Scientist: The target is the DUF4258 domain-containing protein from Ureaplasma: MSYYYKSKFRITDHALARFRERAASTDVNIKNLSDTFIIPIINERILGIRPLNSLNDNFHIYMDPKNKGYYFLVDKYTNTIISYTKRTNKNDFYHIKKVK

The starting minibinder is: SRREVLRYFLEQLLEASRKASREDERRARAAADAFRSGSASDDEIFRRAQRVLDAMQLSLTDGEYVELVELARQVKDA

Backbone model:
């Protein structure tokens, strides 16, 4: 081995499972791929796109260019993709209550 | 205070664990009990709770998981 693929982001098991489930609607091959093959696909989808900010500014939002209405939620502090979900009026650019 | 954020994190973790496995719920409850009794340091309790969150993450809705990840970050930063 002389070269490893470098991921821009860490990805949680939660996000991987949700991507496998929800992106298969527009690419049936994704459902059966191992995590090793899915991670480069995710990185390729977010490569070169400009993220949006969540309402509480703790997350970047990357709209999936290949699955309309779905987005990756990225924790800005850990550079970790934690969620892949469909945008709705209720969860649009999610925010989390701060504990004071 | 960090203790108050940790307390809230533990409460939300335990609540979310009720739909997870019995083992995950038991571990979440044990962490909450240790916090109340003072039987372990806050750092050790936080590490235990983070492991429970990781173990049960697939059982959670998107909203539940995102909220708990954010609370864990708040504990770490407090």
């Amino acid at each position: 081995m002389s070269y490893y693929y470098k991921s821009k982001f860490r990805i949680t098991d939660h996000a991987l499972a949700r991507f496998r489930e929800r992106a298969a609607s527009t690419d049936v091959n994704i459902k059966n791929l191992s995590d090793t093959f899915i991670i480069p696909i995710i990185n390729e989808r977010i490569l070169g796109i400009r993220p949006l900010n969540s309402l509480n500014d703790n997350f970047h939002i990357y709209m999936d260019p290949k699955n309309k209405g779905y987005y990756f939620l990225v924790d800005k502090y850990t550079n970790t993709i934690i969620s892949y979900t469909k945008r709705t009026n209720k969860n649009d650019f999610y925010h989390i209550k701060k504990v004071k | 205070s960090r203790r108050e954020v940790l307390r809230y994190f533990l409460e939300q973790l335990l609540e979310a664990s009720r739909k997870a496995s019995r083992e995950d719920e038991r571990r979440a409850r044990a962490a909450a009990d240790a916090f109340r009794s003072g039987s372990a340091s806050d750092d050790e309790i936080f590490r235990r709770a983070q492991r429970v969150l990781d173990a049960m993450q697939l059982s959670l809705t998107d909203g539940e998981y995102v909220e708990l990840v954010e609370l864990a970050r708040q504990v770490k930063d407090a």

Colleague: All structures and outcomes here come from computation rather than measurement.

Scientist: Does E15K/S21P improve binding over the starting design?

Colleague: Yes, predicted binding improves, and this becomes the parent, the design that further changes build on. Binder positions 15, in helix 1, and 21, in a loop, make no lasting target contact before or after, so the contacts don't explain the gain.

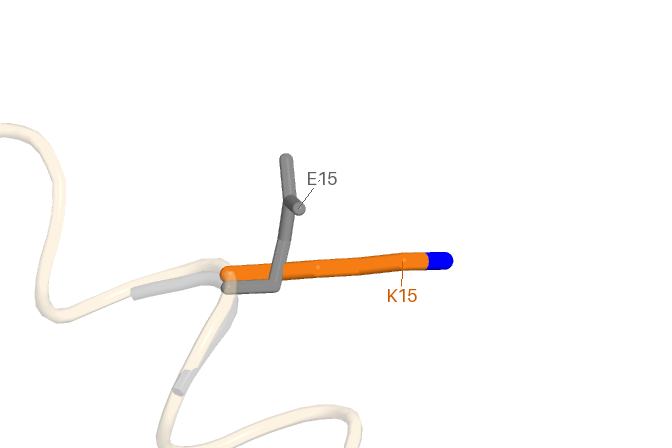
E15K, with no target residue near enough to draw; close-ups show old side chains gray, new ones orange and target residues blue. In every panel, a dashed line is a polar contact in that particular model; the text follows the consensus of the predictions, so the two can differ.

Scientist: Is the L58Y/V66M/E70L variant a stronger binder?

Colleague: No, it's predicted to be far weaker, with no reliable placement. In the parent, binder Leu58 touches target Asp13, Val66 nestles against target Phe59, Leu73, Ile82 and Tyr94, and Glu70 hydrogen-bonds to target Asn58. Larger side chains may crowd the site, and leucine cannot replace that bond.

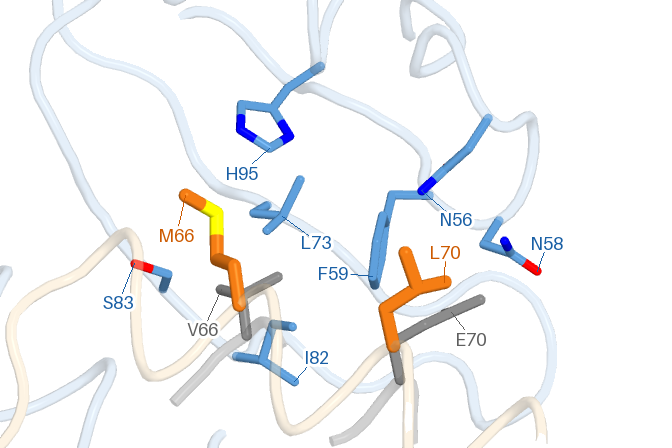
V66M/E70L near target Asn58, Phe59, Leu73 and Ile82.

Scientist: Verdict on L60M/V66L/R73Y?

Colleague: Strongly detrimental in the prediction, leaving no dependable complex. The parent's Leu60 backbone hydrogen-bonds to target His14 and Arg18, and its Arg73 bonds to target Asn58 and lies against Tyr77. Leucine may fit valine's hydrophobic patch poorly, but any of these changes could be responsible.

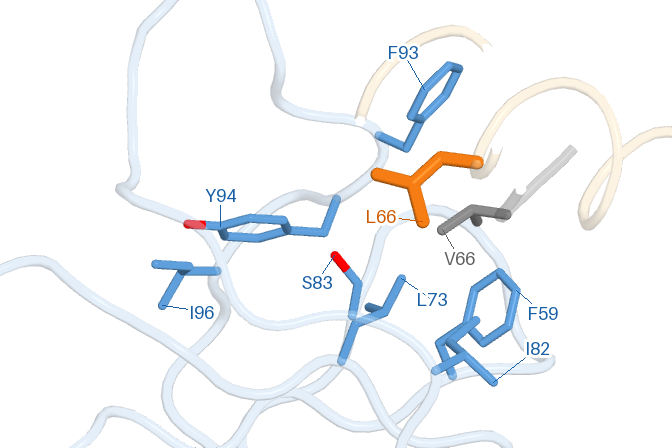
V66L near target Phe59, Leu73, Ile82 and Tyr94.

Scientist: Is Y8F/Q57N worth making?

Colleague: Probably not; binding is predicted to fall sharply, and placement becomes uncertain. Binder Tyr8 rests on target Val99, while Gln57, in helix 3, hydrogen-bonds to the backbone of target Asp13 and His14. Asparagine keeps the amide but may be too short to reach.

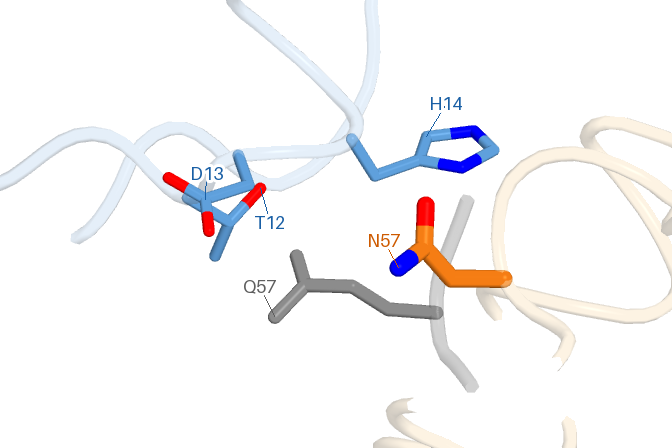
Q57N beside target Thr12, Asp13 and His14.

Scientist: Compared with the parent, does R22P/Y65F/E70D improve binding?

Colleague: No, predicted binding is on a par, so the parent stays. Binder Phe65 meets target Thr12, His14 and Ile82 just as tyrosine does, suggesting the hydroxyl is dispensable. Binder Asp70 keeps the carboxylate and the bond to target Asn58. Position 22, in helix 2, makes no lasting contact.

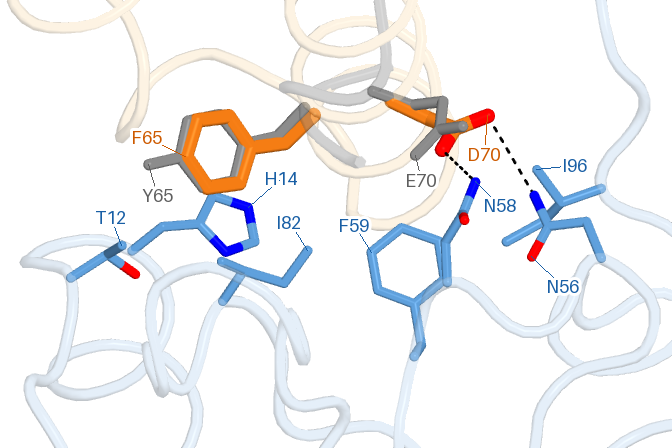
Y65F/E70D near target His14, Asn58 and Ile82.

Scientist: Is R27A/Q50I/L58T a stronger binder?

Colleague: Yes, it's predicted to be stronger and becomes the parent. Binder Thr58, in helix 3, keeps leucine's contact with target Asp13, adds Ala17 and bonds through its backbone to target Arg18, which gives up its links to binder Leu60 and Asp62. Asp62 gains a hydrogen bond to target Ser83. Binder positions 27 and 50 stay off the interface, so the smaller threonine plausibly helps, though it isn't tested alone.

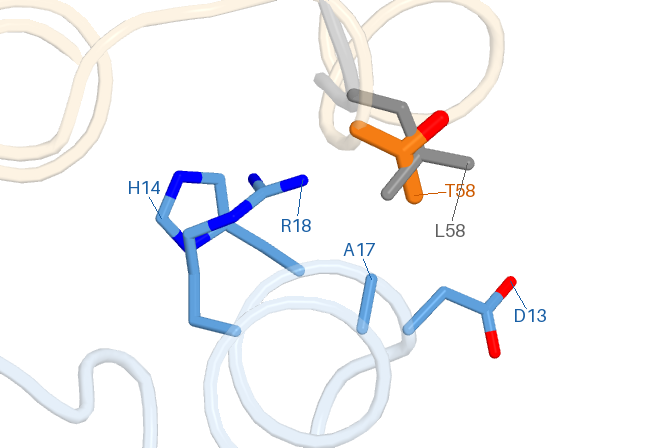
L58T beside target Asp13, Ala17 and Arg18.

Scientist: Verdict on E70R/R73Q?

Colleague: Highly detrimental, as modelled. In helix 4, binder Glu70 hydrogen-bonds to target Asn56 and Asn58, whereas arginine merely grazes target Phe59. Binder Gln73 trades contact with target Tyr77 for a bond to Asp75, which apparently cannot offset the losses.

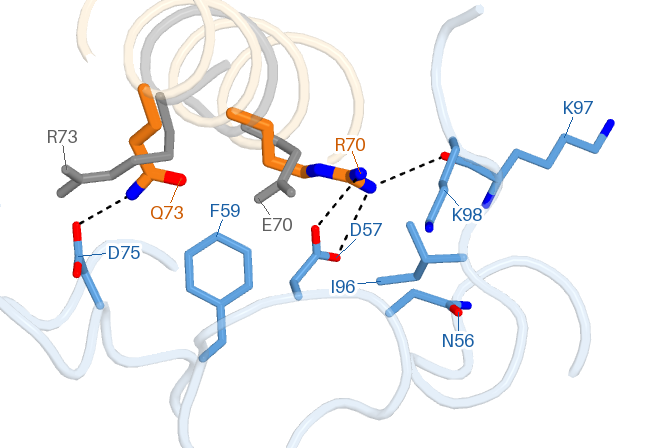
E70R/R73Q near target Asn56, Phe59 and Asp75.

Scientist: How about G63R/Y65S/E70S? Worth it?

Colleague: Probably not; a steep fall in binding is predicted, with no settled arrangement. Binder Gly63 has no regular partner, but Tyr65 covers target Thr12, His14 and Ile82. The small serines probably sacrifice both that ring's surface and Glu70's reach to the target asparagines.

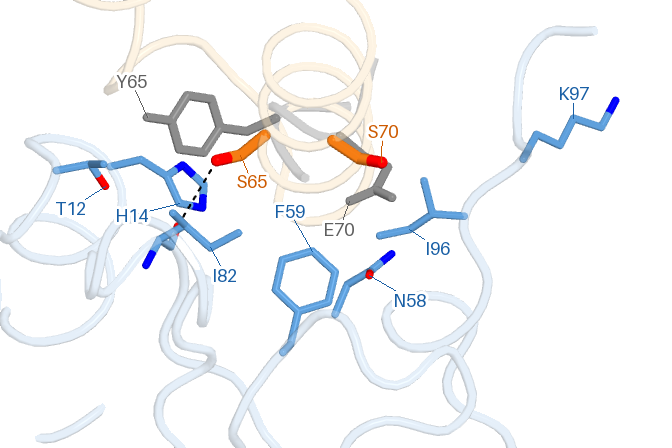
Y65S/E70S near target His14, Asn58 and Ile82.

Scientist: Does L60W/E70S improve on the parent?

Colleague: No, predicted binding declines greatly. Binder Trp60 only brushes target His14 and Arg18, losing the loop's backbone bond to His14. Binder Ser70 loses the bonds to target Asn56 and Asn58, and Val66 loses target Phe59. Bulk in the loop and a missing carboxylate may both contribute.

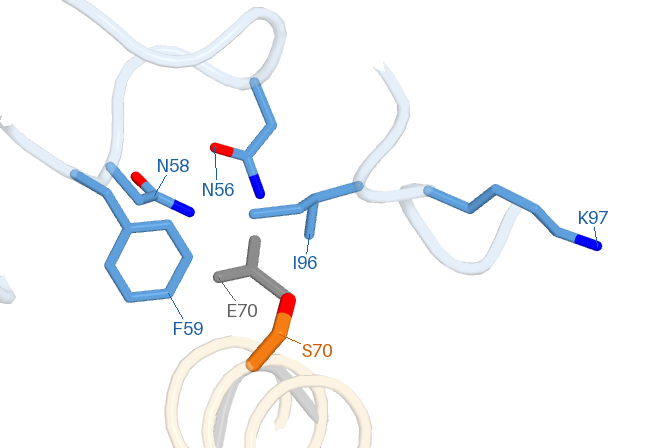
E70S near target Asn56, Asn58, Phe59 and Ile96.

Scientist: Is E4R/G63R/A72K a stronger binder?

Colleague: Yes, stronger by prediction, and it becomes the parent. None of the old residues holds a target contact. Now binder Arg4 skims target Val99 and Lys100, Arg63 skims target Tyr94, and Lys72 has no partner. The binder grows more positive, but such faint contacts don't explain the gain.

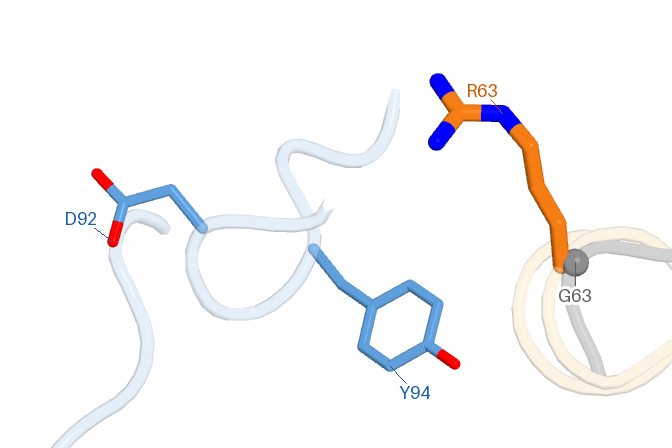
G63R near target Asp92 and Tyr94.

Scientist: Verdict on Q57F/R73E?

Colleague: Severely detrimental to predicted binding, with no trustworthy placement. Phenylalanine cannot make binder Gln57's hydrogen bonds to the target backbone. Glutamate replaces the arginine lying against target Tyr77 and might be repelled by target Asp75.

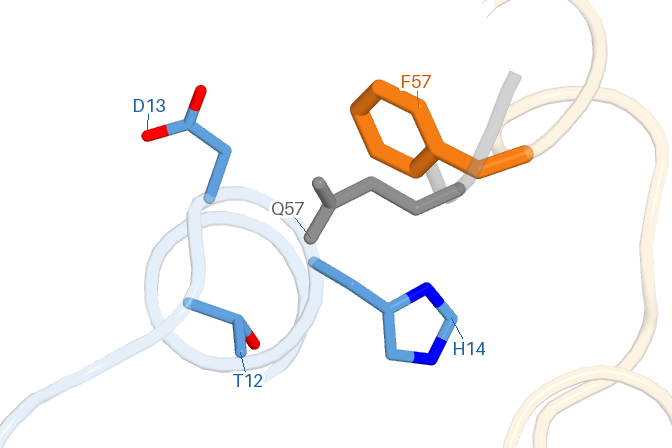
Q57F beside target Thr12, Asp13 and His14.

Scientist: Would Q57Y/L60T/E70Y be worth it?

Colleague: Probably not; binding is expected to drop steeply, and the complex is poorly defined. Bulky rings replace binder Gln57 and Glu70, probably disrupting their bonds to target Asp13, His14 and Asn58. Threonine might also shift the binder loop that bonds to target His14.

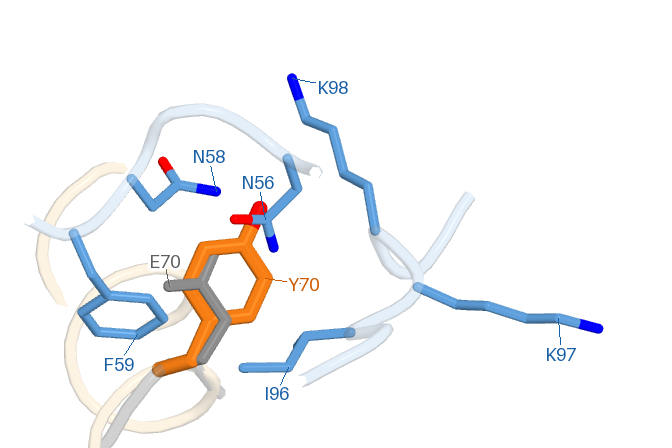
E70Y near target Asn58, Phe59 and Ile96.

Scientist: Does Y8F/T61I/R63K bind better than the parent?

Colleague: No, predicted binding is about level, and the parent stays. Binder Phe8 still rests on target Val99, while positions 61 and 63 still graze target His14 and Tyr94, respectively. Binder Asp62 loses its bond to target Ser83 without evident cost. Tolerance of Y8F here points toward Q57N as the earlier problem.

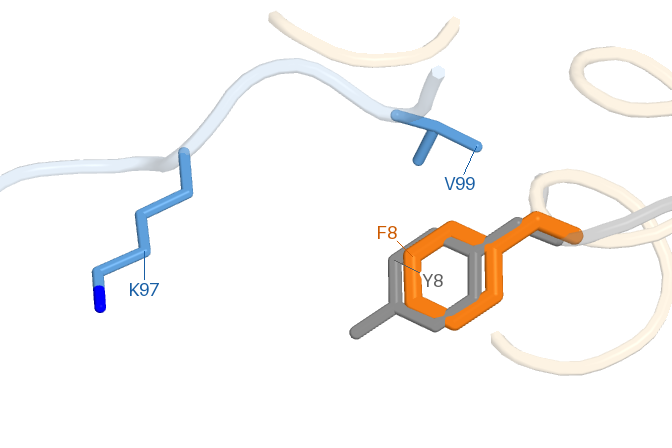
Y8F near target Lys97 and Val99.

Scientist: Is R4V/D62T/V66I a stronger binder?

Colleague: No, it's computed to be much weaker, without a clear binding position. Binder Arg4 is peripheral, but Asp62 forms a salt bridge with target Arg22 and hydrogen bonds with Ser83 and Thr85. Threonine removes that charge, and isoleucine may overfill binder Val66's patch.

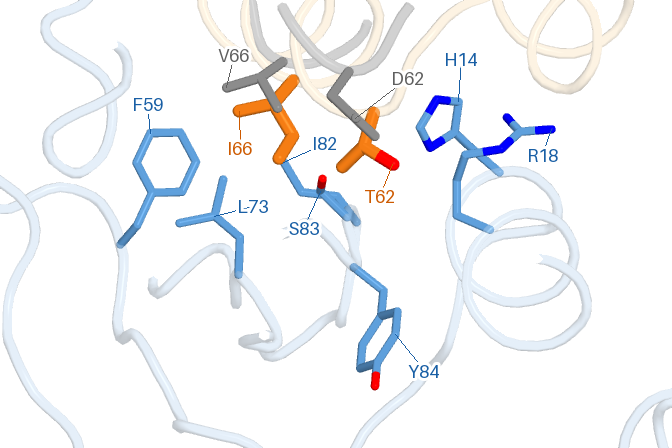
D62T/V66I, overlaid on the parent's pose, near target Phe59, Ile82 and Ser83.

Scientist: Verdict on R4Y/D62L/L71M?

Colleague: Very detrimental in the model, with no convincing complex. Binder Arg4 and Leu71 only brush the target around Val99, so suspicion falls on Leu62, whose hydrocarbon side chain cannot replace aspartate's salt bridge or hydrogen bonds.

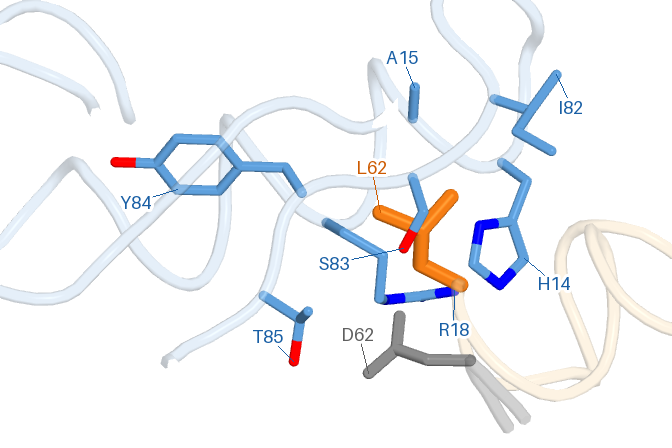
D62L, overlaid on the parent's pose, near target Arg18, Ser83 and Thr85.

Scientist: And T58M/D62E/Y65H, worth it?

Colleague: Probably not; a large loss of binding is predicted, with placement unresolved. Glutamate keeps binder Asp62's charge but may be too long for its bonds. Methionine could crowd target Asp13 and Ala17, and histidine offers target Ile82 a smaller, more polar ring. These effects can't be separated.

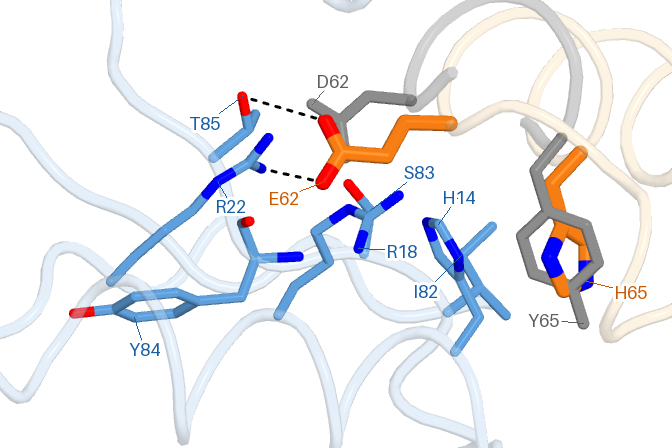
D62E/Y65H near target His14, Arg22, Ile82 and Thr85.

Scientist: Which design comes out best overall?

Colleague: The one combining E15K/S21P, R27A/Q50I/L58T and E4R/G63R/A72K, with a confidently modelled interface and far better predicted binding than the start: SRRRVLRYFLEQLLKASRKAPREDERAARAAADAFRSGSASDDEIFRRAIRVLDAMQTSLTDREYVELVELKRQVKDA

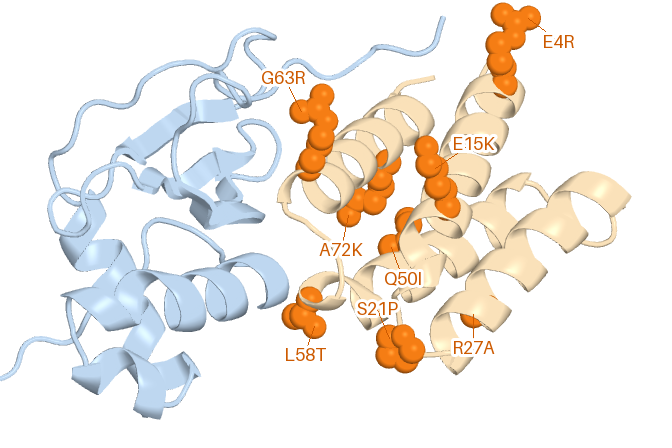
The final complex, with target pale blue, binder pale orange and side chains differing from the start as orange spheres.

Scientist: So what does this target want from a binder?

Colleague: The predictions favor well-sized polar groups around a hydrophobic core. The polar groups are binder Gln57 for the backbone of target Asp13 and His14, Asp62 for target Arg22 and Thr85, and glutamate or aspartate at 70 for target Asn58. Binder Thr58 and Leu60 add backbone bonds to target Arg18 and His14.

For the core, they favor tyrosine or phenylalanine at binder position 65, compact Val66 against target Phe59, Leu73 and Ile82, and Val69 against that same isoleucine. At the edges, binder Arg73 meets target Tyr77, while binder Val5, Gln74 and an aromatic ring at 8 hold target Val99.

Since the changes come in groups, individual blame is inferred, but the predictions argue against replacing binder Gln57 or Asp62, enlarging Val66, or losing the hydrophobic ring at 65 or the acid at 70.